The binder covers a largely helical surface of the antitermination factor NusB from Streptomyces, where nonpolar and aromatic side chains lie among charged ones and loops form the rim. It is a minibinder of 93 residues, and it approaches this surface mainly with its first, third and fourth helices. All structures and effects described here come from a structural model, so they are plausible predictions that no measurement has verified.

Target sequence: MAARNKARKRAFQILFEADQRGESVQSVLADWVRHSRTDDRQPPVGEFTMELVEGYAQYADRIDDLIVTYAVDWEIDRMPVVDRNILRLGAYELIWLDETPEPW

Starting binder sequence: EKERKERKLRKMQKIIEELFEDIYQDIYPVEEKGVDIEEIIKEIRNAKNPEERREKRAELYKAIIAKLGFTEDFDERLDKKLEFLERLMKEFQ

Folding the sequences together gives this model.
Amino acid sequence: MAARNKARKRAFQILFEADQRGESVQSVLADWVRHSRTDDRQPPVGEFTMELVEGYAQYADRIDDLIVTYAVDWEIDRMPVVDRNILRLGAYELIWLDETPEPW
Amino acid sequence: EKERKERKLRKMQKIIEELFEDIYQDIYPVEEKGVDIEEIIKEIRNAKNPEERREKRAELYKAIIAKLGFTEDFDERLDKKLEFLERLMKEFQ
């Protein structure tokens, strides 16, 4: 599995936890970052994971509106928490994330 | 431009499929024992140290994934996600 897919799963886990705890994704992300600094057994939160979570947070209200509009026959409050947060990340990356190659 | 957008859509659909499948594979036959998700959330909030918090986060993730019963409706739920992305790319500028 590519490193980016692992980073996407980490971003999903952060959104998932925030959703279940009723807390902001920024608060949960900060918590994860803080803990990676004080616990060598916890892998650090990577740059791509941070970009996904913070980018999602920037557009969160708009993304939820898009889900309500375009996830036909799937009410957002009855949608499983896993599916809801996968859609949030997918919408962010599809619409707002530019996949520019890294120049060297 | 239309071809470029379509390639991005297909790439994202593949990424989402792999992510959903990866999360789905975290679920093995569910133990019948009930798990109190609200209690785990409280334990995360009240964790005494980073190690306890990390362990409780892992417990929360596994408990919720196991509770969702993904073995049913996987194909339907995947199709709904792929259709959402397709509609989003087509309608959203």

Each trial edits the running best, initially the starting design, and is judged against it. Residues belong to the binder unless marked as the target's.

## Trial 1

I23F/R45N is predicted to diminish binding sharply. Ile23, in the first helix, lies against the target's Phe12 and Ile86, while Arg45, in the second, makes no lasting contact. The variant cannot be placed reliably. A rigid aromatic ring may fit poorly at position 23, although the edits are not tested separately.

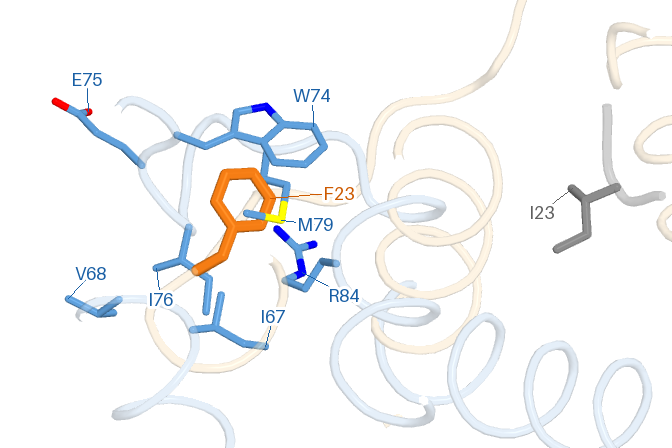
I23F, superposed on the earlier pose near target Ile67, Trp74 and Met79, with the old side chain gray, the new one orange and target residues blue. Each close-up shows one of several predicted models, with close polar atoms joined by dashes; the discussion ignores those that don't recur across predictions.

## Trial 2

With D22E/L85T, predicted binding is much weaker. Asp22 forms a salt bridge with the target's Lys9, and Leu85, in the fourth helix, covers the target's Gly90 and Leu94. No dependable pose emerges. Glutamate keeps the charge, so the shorter, more polar threonine seems the likelier cause.

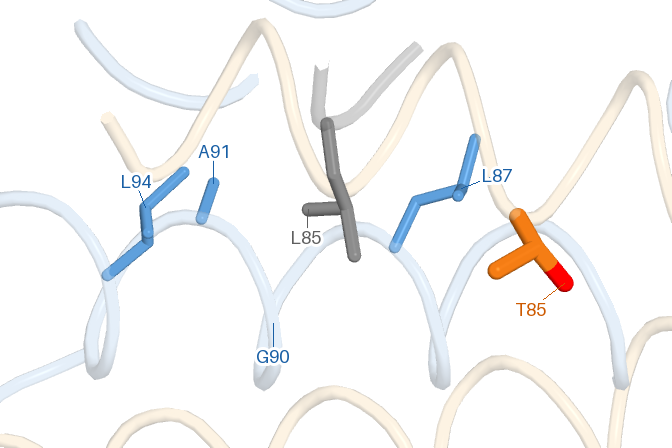
L85T, superposed on the earlier pose near target Leu87, Gly90, Ala91 and Leu94.

## Trial 3

I16V/I41K is predicted to boost binding. Val16 keeps isoleucine's contact with the target's Ile86, and Lys41, in the second helix, gives up a marginal one with the target's Gln20. Elsewhere, Ile65 gains the target's Val82, and Arg57 no longer rests against the target's Glu17. A small settling of the helices may explain the gain. Both edits enter the running best.

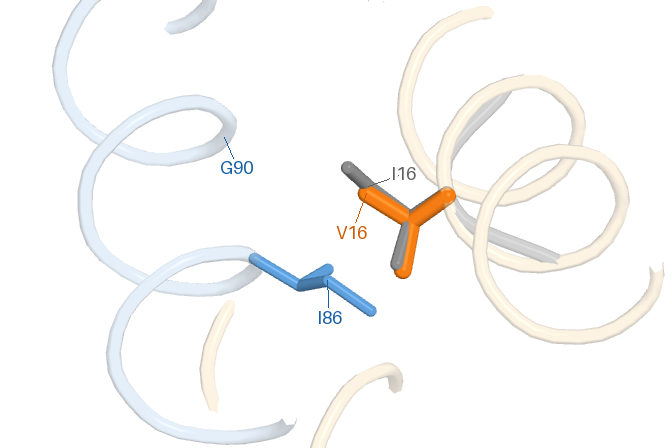
I16V beside target Ile86 and Gly90.

## Trial 4

K11R/R53L is predicted to destabilize the complex severely. Lys11 pairs with the target's Glu99, whereas Arg53, in the third helix, has no regular partner. The model finds no convincing arrangement for the variant, and since arginine preserves the charge at position 11, the contacts offer little explanation.

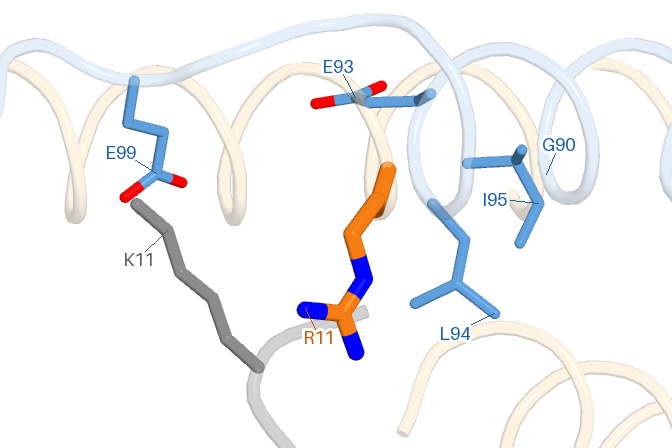
K11R, superposed on the earlier pose near target Glu93, Leu94 and Glu99.

## Trial 5

L19Q/I65M is expected to hurt considerably. Leu19 lies against the target's Lys9 and Ile86, and Ile65 spans the target's Phe16 and Val82. The variant's position is uncertain. Glutamine brings an amide to a nonpolar contact, and flexible methionine replaces a branched side chain; either could loosen the fit.

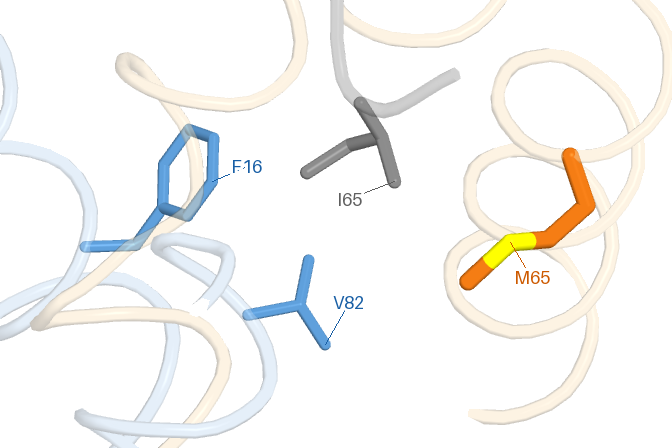
I65M, superposed on the earlier pose near target Phe16 and Val82.

## Trial 6

For M12F/R87Y, predicted binding is far weaker. Met12 rests on the target's Glu93 and Leu94, and Arg87 on the target's Tyr70 and Val72. Both edits replace a flexible chain with a ring, which may be harder to accommodate, but the variant yields no trustworthy pose in which to check this.

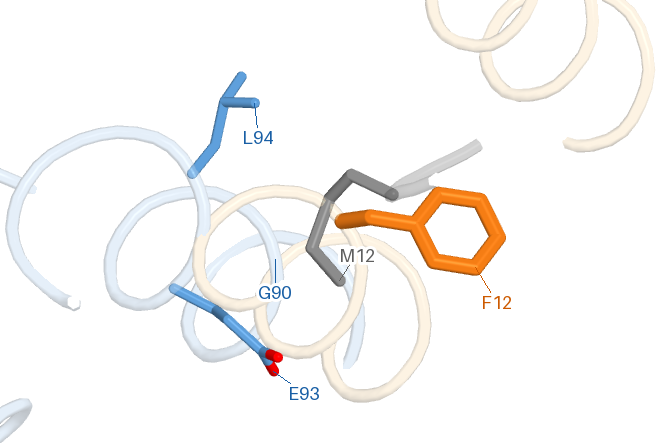
M12F, superposed on the earlier pose near target Gly90, Glu93 and Leu94.

## Trial 7

I23M/K81M is predicted to stabilize the complex. Met23 keeps the target's Phe12 and exchanges the target's Ile86 for Val82, while Phe20 moves from that valine to the target's Asp83. Met81 retains lysine's contacts with the target's Trp74, Asp83, Ile86 and Leu87, but loses the salt bridge to Asp83.

An uncharged chain plausibly suits these mostly nonpolar surroundings, especially as Arg77 still pairs with that aspartate. Methionine may also adapt at position 23 where phenylalanine could not. Neither edit can be credited alone, and both are carried forward.

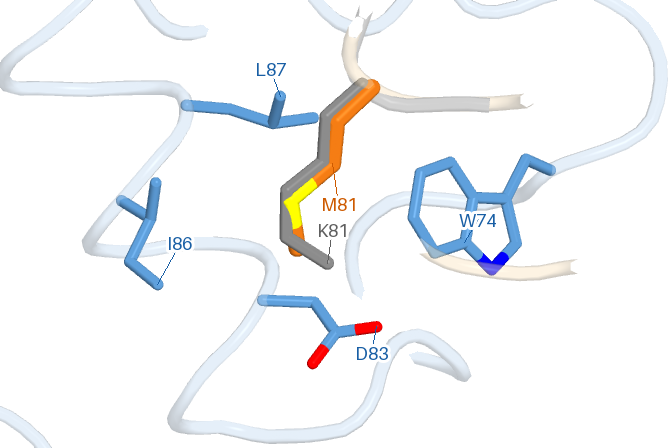
K81M among target Trp74, Asp83, Ile86 and Leu87.

## Trial 8

R57E/T71P is predicted to diminish binding greatly. Neither original residue holds a persistent contact in the running best. Glu57 forms a salt bridge with the target's Arg21 but also approaches the like-charged target Glu17, and Ile65 and Leu68 lose the target's Phe16. Charge repulsion may be responsible, or Pro71, which stays off the target, may constrain its loop.

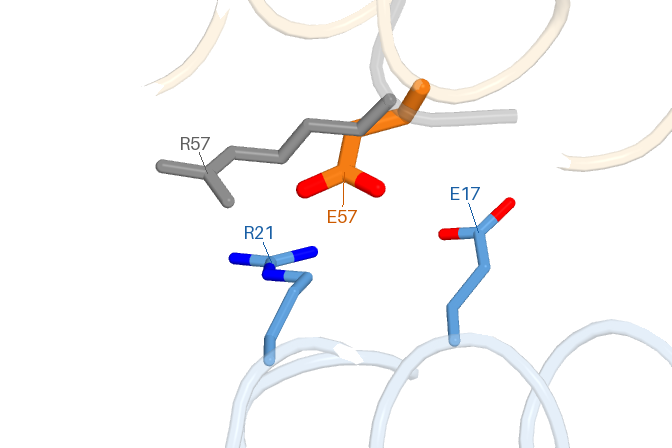
R57E near target Glu17 and Arg21, with the old binder superposed on the new pose.

## Trial 9

K11R/G69Q is expected to hurt badly. Lys11 has no stable partner in the running best, and Arg11 gains a salt bridge with the target's Glu99. However, Met23 and Phe70 leave the target's Val82, and Leu68 leaves the target's Phe16. Gln69 does not engage the target, but losing glycine may strain the loop after the third helix.

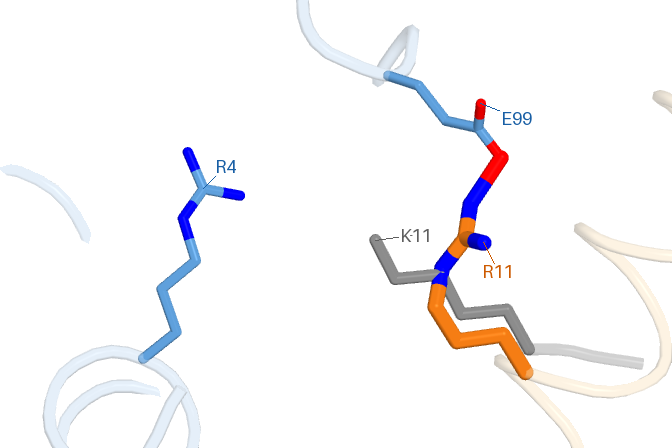
K11R near target Arg4 and Glu99.

## Trial 10

Under P50K/R53L, predicted binding is weaker. Both original residues, in the third helix, only graze the target's Asp39, and neither replacement finds a partner. Arg77 also loses the target's Trp74. These small changes do not clearly account for the result.

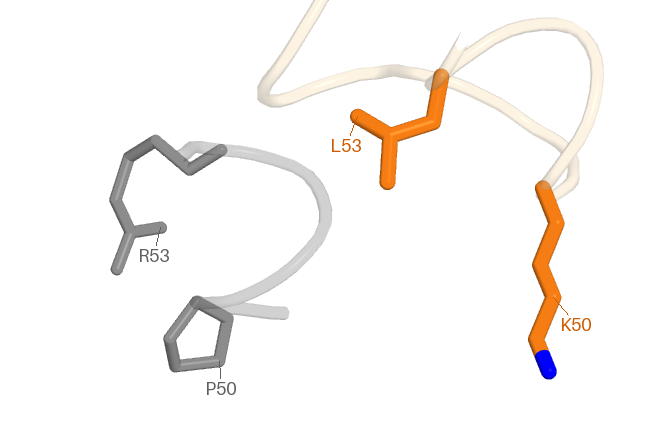
P50K/R53L, with the old binder superposed on the new pose and no target residue near enough to draw.

## Trial 11

Y61L/R77N is predicted to destabilize the complex markedly. Leu61 still meets the target's Gln13 and Phe16, though with a smaller side chain. Asn77 keeps the target's Trp74, loses the target's Pro80, and replaces the salt bridge to the target's Asp83 with a hydrogen bond. Arginine's reach and charge may matter more now that position 81 is neutral.

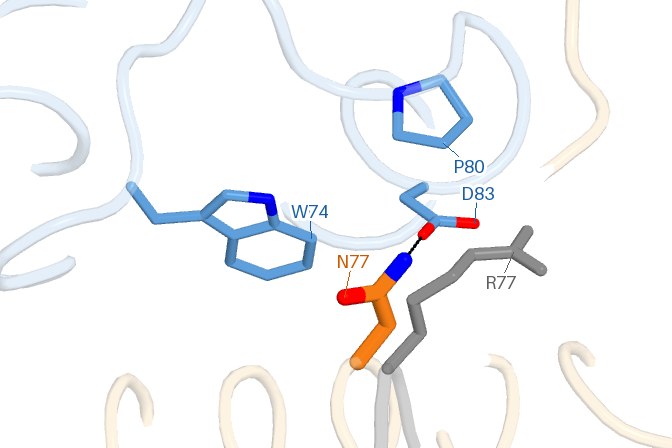
R77N beside target Trp74, Pro80 and Asp83.

## Trial 12

Y61W/R87S is predicted to diminish binding substantially. Trp61 loses tyrosine's contacts with the target's Gln13 and Phe16. Ser87 still touches the target's Tyr70, but lacks arginine's hydrogen bond to that residue's backbone and its contact with the target's Val72. Tryptophan may be too bulky, and serine too short.

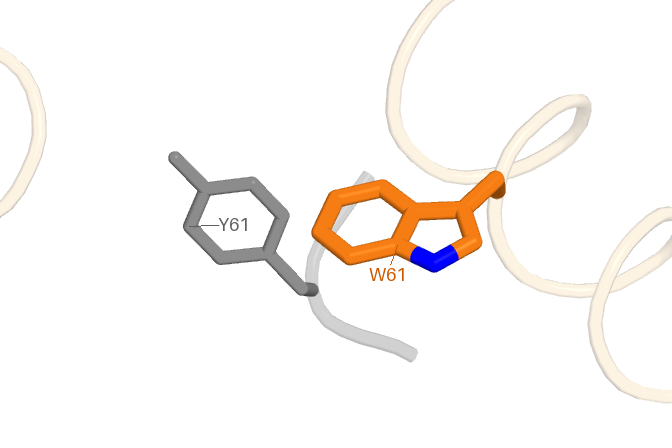
Y61W, with the old binder superposed on the new pose and no target residue near enough to draw.

## Trial 13

With L9E/F84L, predicted binding is much weaker. Leu9 merely brushes the target's Leu94, whereas Phe84 sits among the target's Ile67, Tyr70, Ala71, Leu87 and Ala91. The variant has no well-defined placement. Leucine probably underfills this pocket, though the new charge at position 9 may contribute.

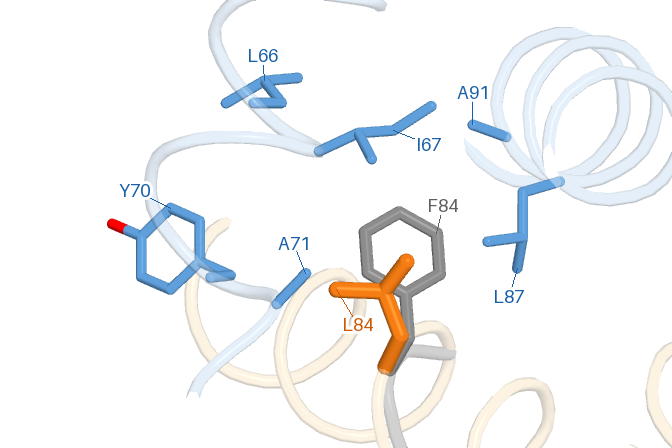
F84L among target Ile67, Tyr70, Ala71, Leu87 and Ala91.

## Trial 14

L9V/I15V is expected to hurt a great deal. Val9 still skims the target's Leu94, and Val15 keeps the target's Arg8. Further away, Tyr61 loses the target's Phe16, Ile65 loses the target's Val82, and Lys11 nears the like-charged target Arg8. Trimming the first helix may alter how the whole binder sits.

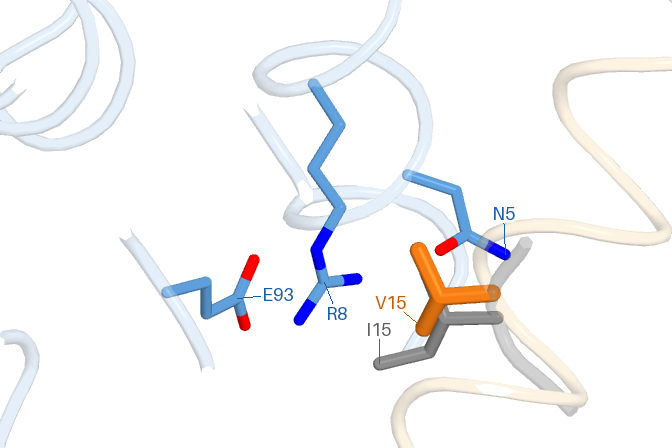
I15V near target Asn5, Arg8 and Glu93.

## Trial 15

I65K/R87Y is predicted to destabilize the complex strongly. Lys65 abandons the target's Phe16 and Val82, a nonpolar pair unlikely to welcome a charge. Tyr87 keeps contact with the target's Tyr70 but loses the backbone hydrogen bond and the target's Val72. The binder shifts, and Tyr61 parts from the target's Gln13 and Phe16.

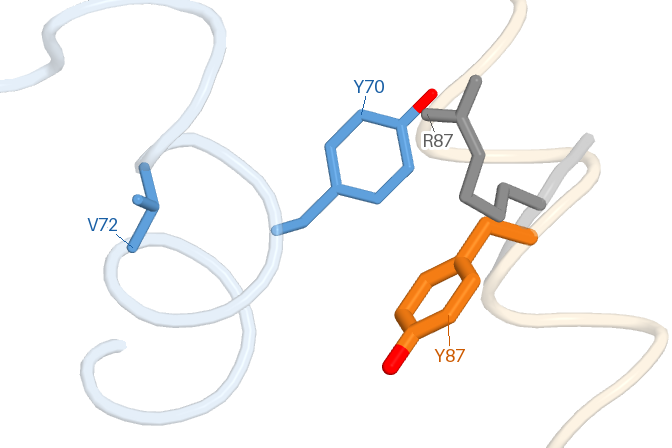
R87Y beside target Tyr70 and Val72.

## Trial 16

Q25K/F92I is predicted to diminish binding. Position 25 makes no consistent contact before or after. Phe92, just beyond the fourth helix, covers the target's Leu66 and Ile95, whereas Ile92 only grazes the leucine. Leu68 and Phe70 also lose the target's Phe16 and Val82, respectively. Reduced nonpolar coverage is a plausible cause.

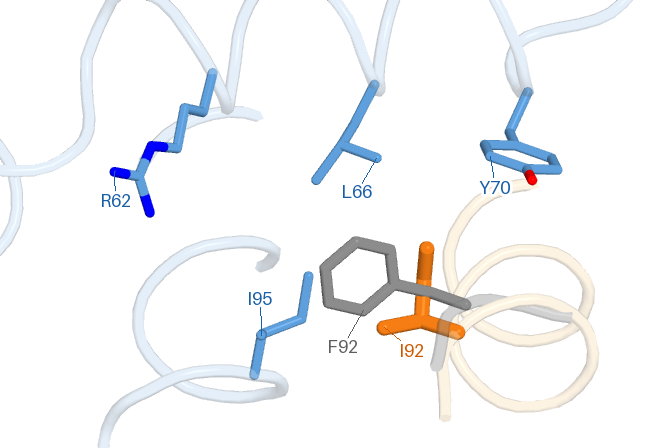
F92I near target Arg62, Leu66, Tyr70 and Ile95.

## Trial 17

For K8G/R77E, predicted binding is far weaker. Lys8 donates hydrogen bonds to the backbone of the target's Leu94 and Leu97, and Arg77 pairs with the target's Asp83. The model cannot settle on a pose. Glycine removes the donor and tends to weaken helices, while glutamate would be expected to repel the aspartate.

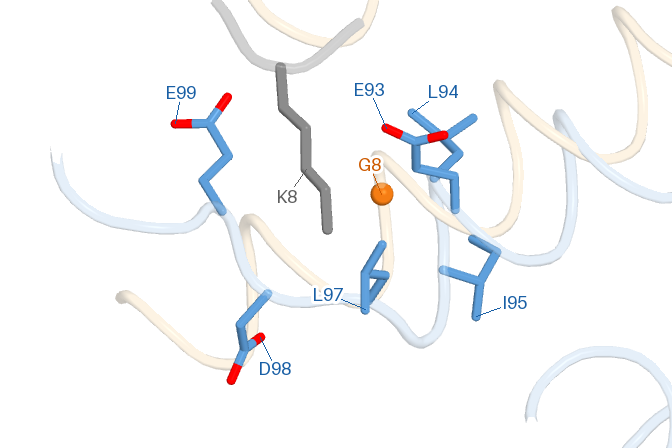
K8G, superposed on the earlier pose near target Leu94, Leu97 and Glu99.

## Trial 18

M12I/M89L is expected to hurt. Ile12 keeps the target's Gly90, Glu93 and Leu94 and adds the target's Thr100, while Leu89 stays on the target's Leu94. Lys8 gains a hydrogen bond to the backbone of the target's Glu93. The contacts do not explain the loss, although branched side chains may fit less comfortably than methionine.

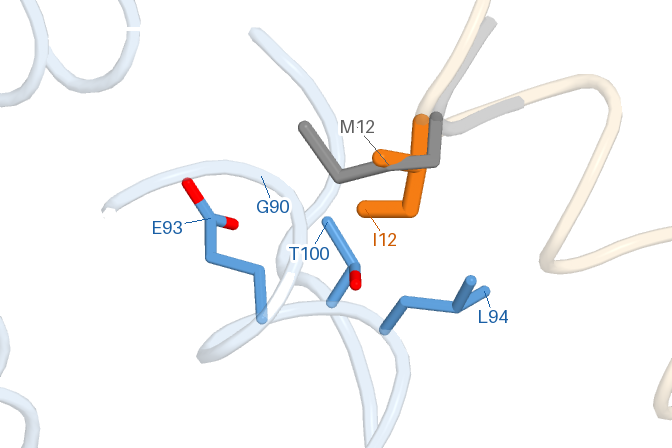
M12I beside target Gly90, Glu93, Leu94 and Thr100.

## What the predictions favor

The overall best is the design from trial 7, which carries I16V/I23M/I41K/K81M. Its predicted binding is much stronger than that of the starting design, and its interface is modelled with confidence.

Final binder sequence: EKERKERKLRKMQKIVEELFEDMYQDIYPVEEKGVDIEEIKKEIRNAKNPEERREKRAELYKAIIAKLGFTEDFDERLDKMLEFLERLMKEFQ

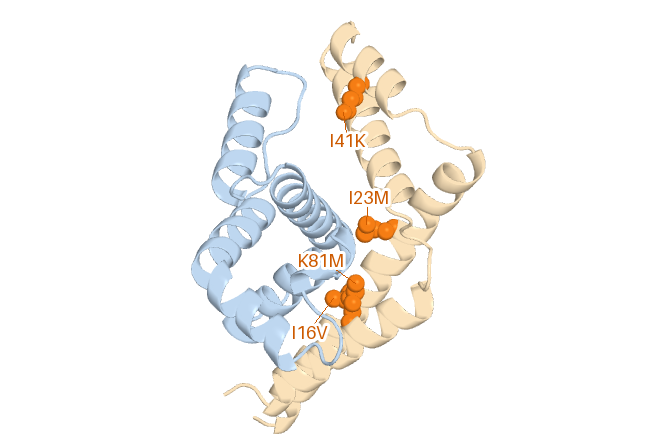
The final complex, with the target pale blue, the binder pale orange and side chains that differ from the start as orange spheres.

Because edits come in pairs, preferences at single positions remain inferences. The predictions favor a broad nonpolar face on the fourth helix: methionine at 81 beside the target's Trp74 and Leu87, phenylalanine at 84 in the pocket by the target's Tyr70, leucines at 85 and 88 near the target's Leu94, and phenylalanine at 92 over the target's Leu66 and Ile95. In the first helix, Met12 meets the target's Leu94, Val16, Leu19 and Phe20 cover the target's Ile86, and flexible Met23 reaches the target's Phe12 and Val82. Tyr61, Ile64, Ile65 and Leu68 gather around the target's Phe16.

The favored polar contacts are Lys8 and Arg87 with the target's backbone, Asp22 with the target's Lys9, and Arg77 with the target's Asp83. The predictions argue against polar residues at 19, 65 and 85, larger rings at 12, 23 and 61, smaller side chains at 84 and 92, and removing the positive charge at 77. They also discourage adding a peripheral salt bridge when nonpolar contacts around the target's Phe16 and Val82 are lost in exchange.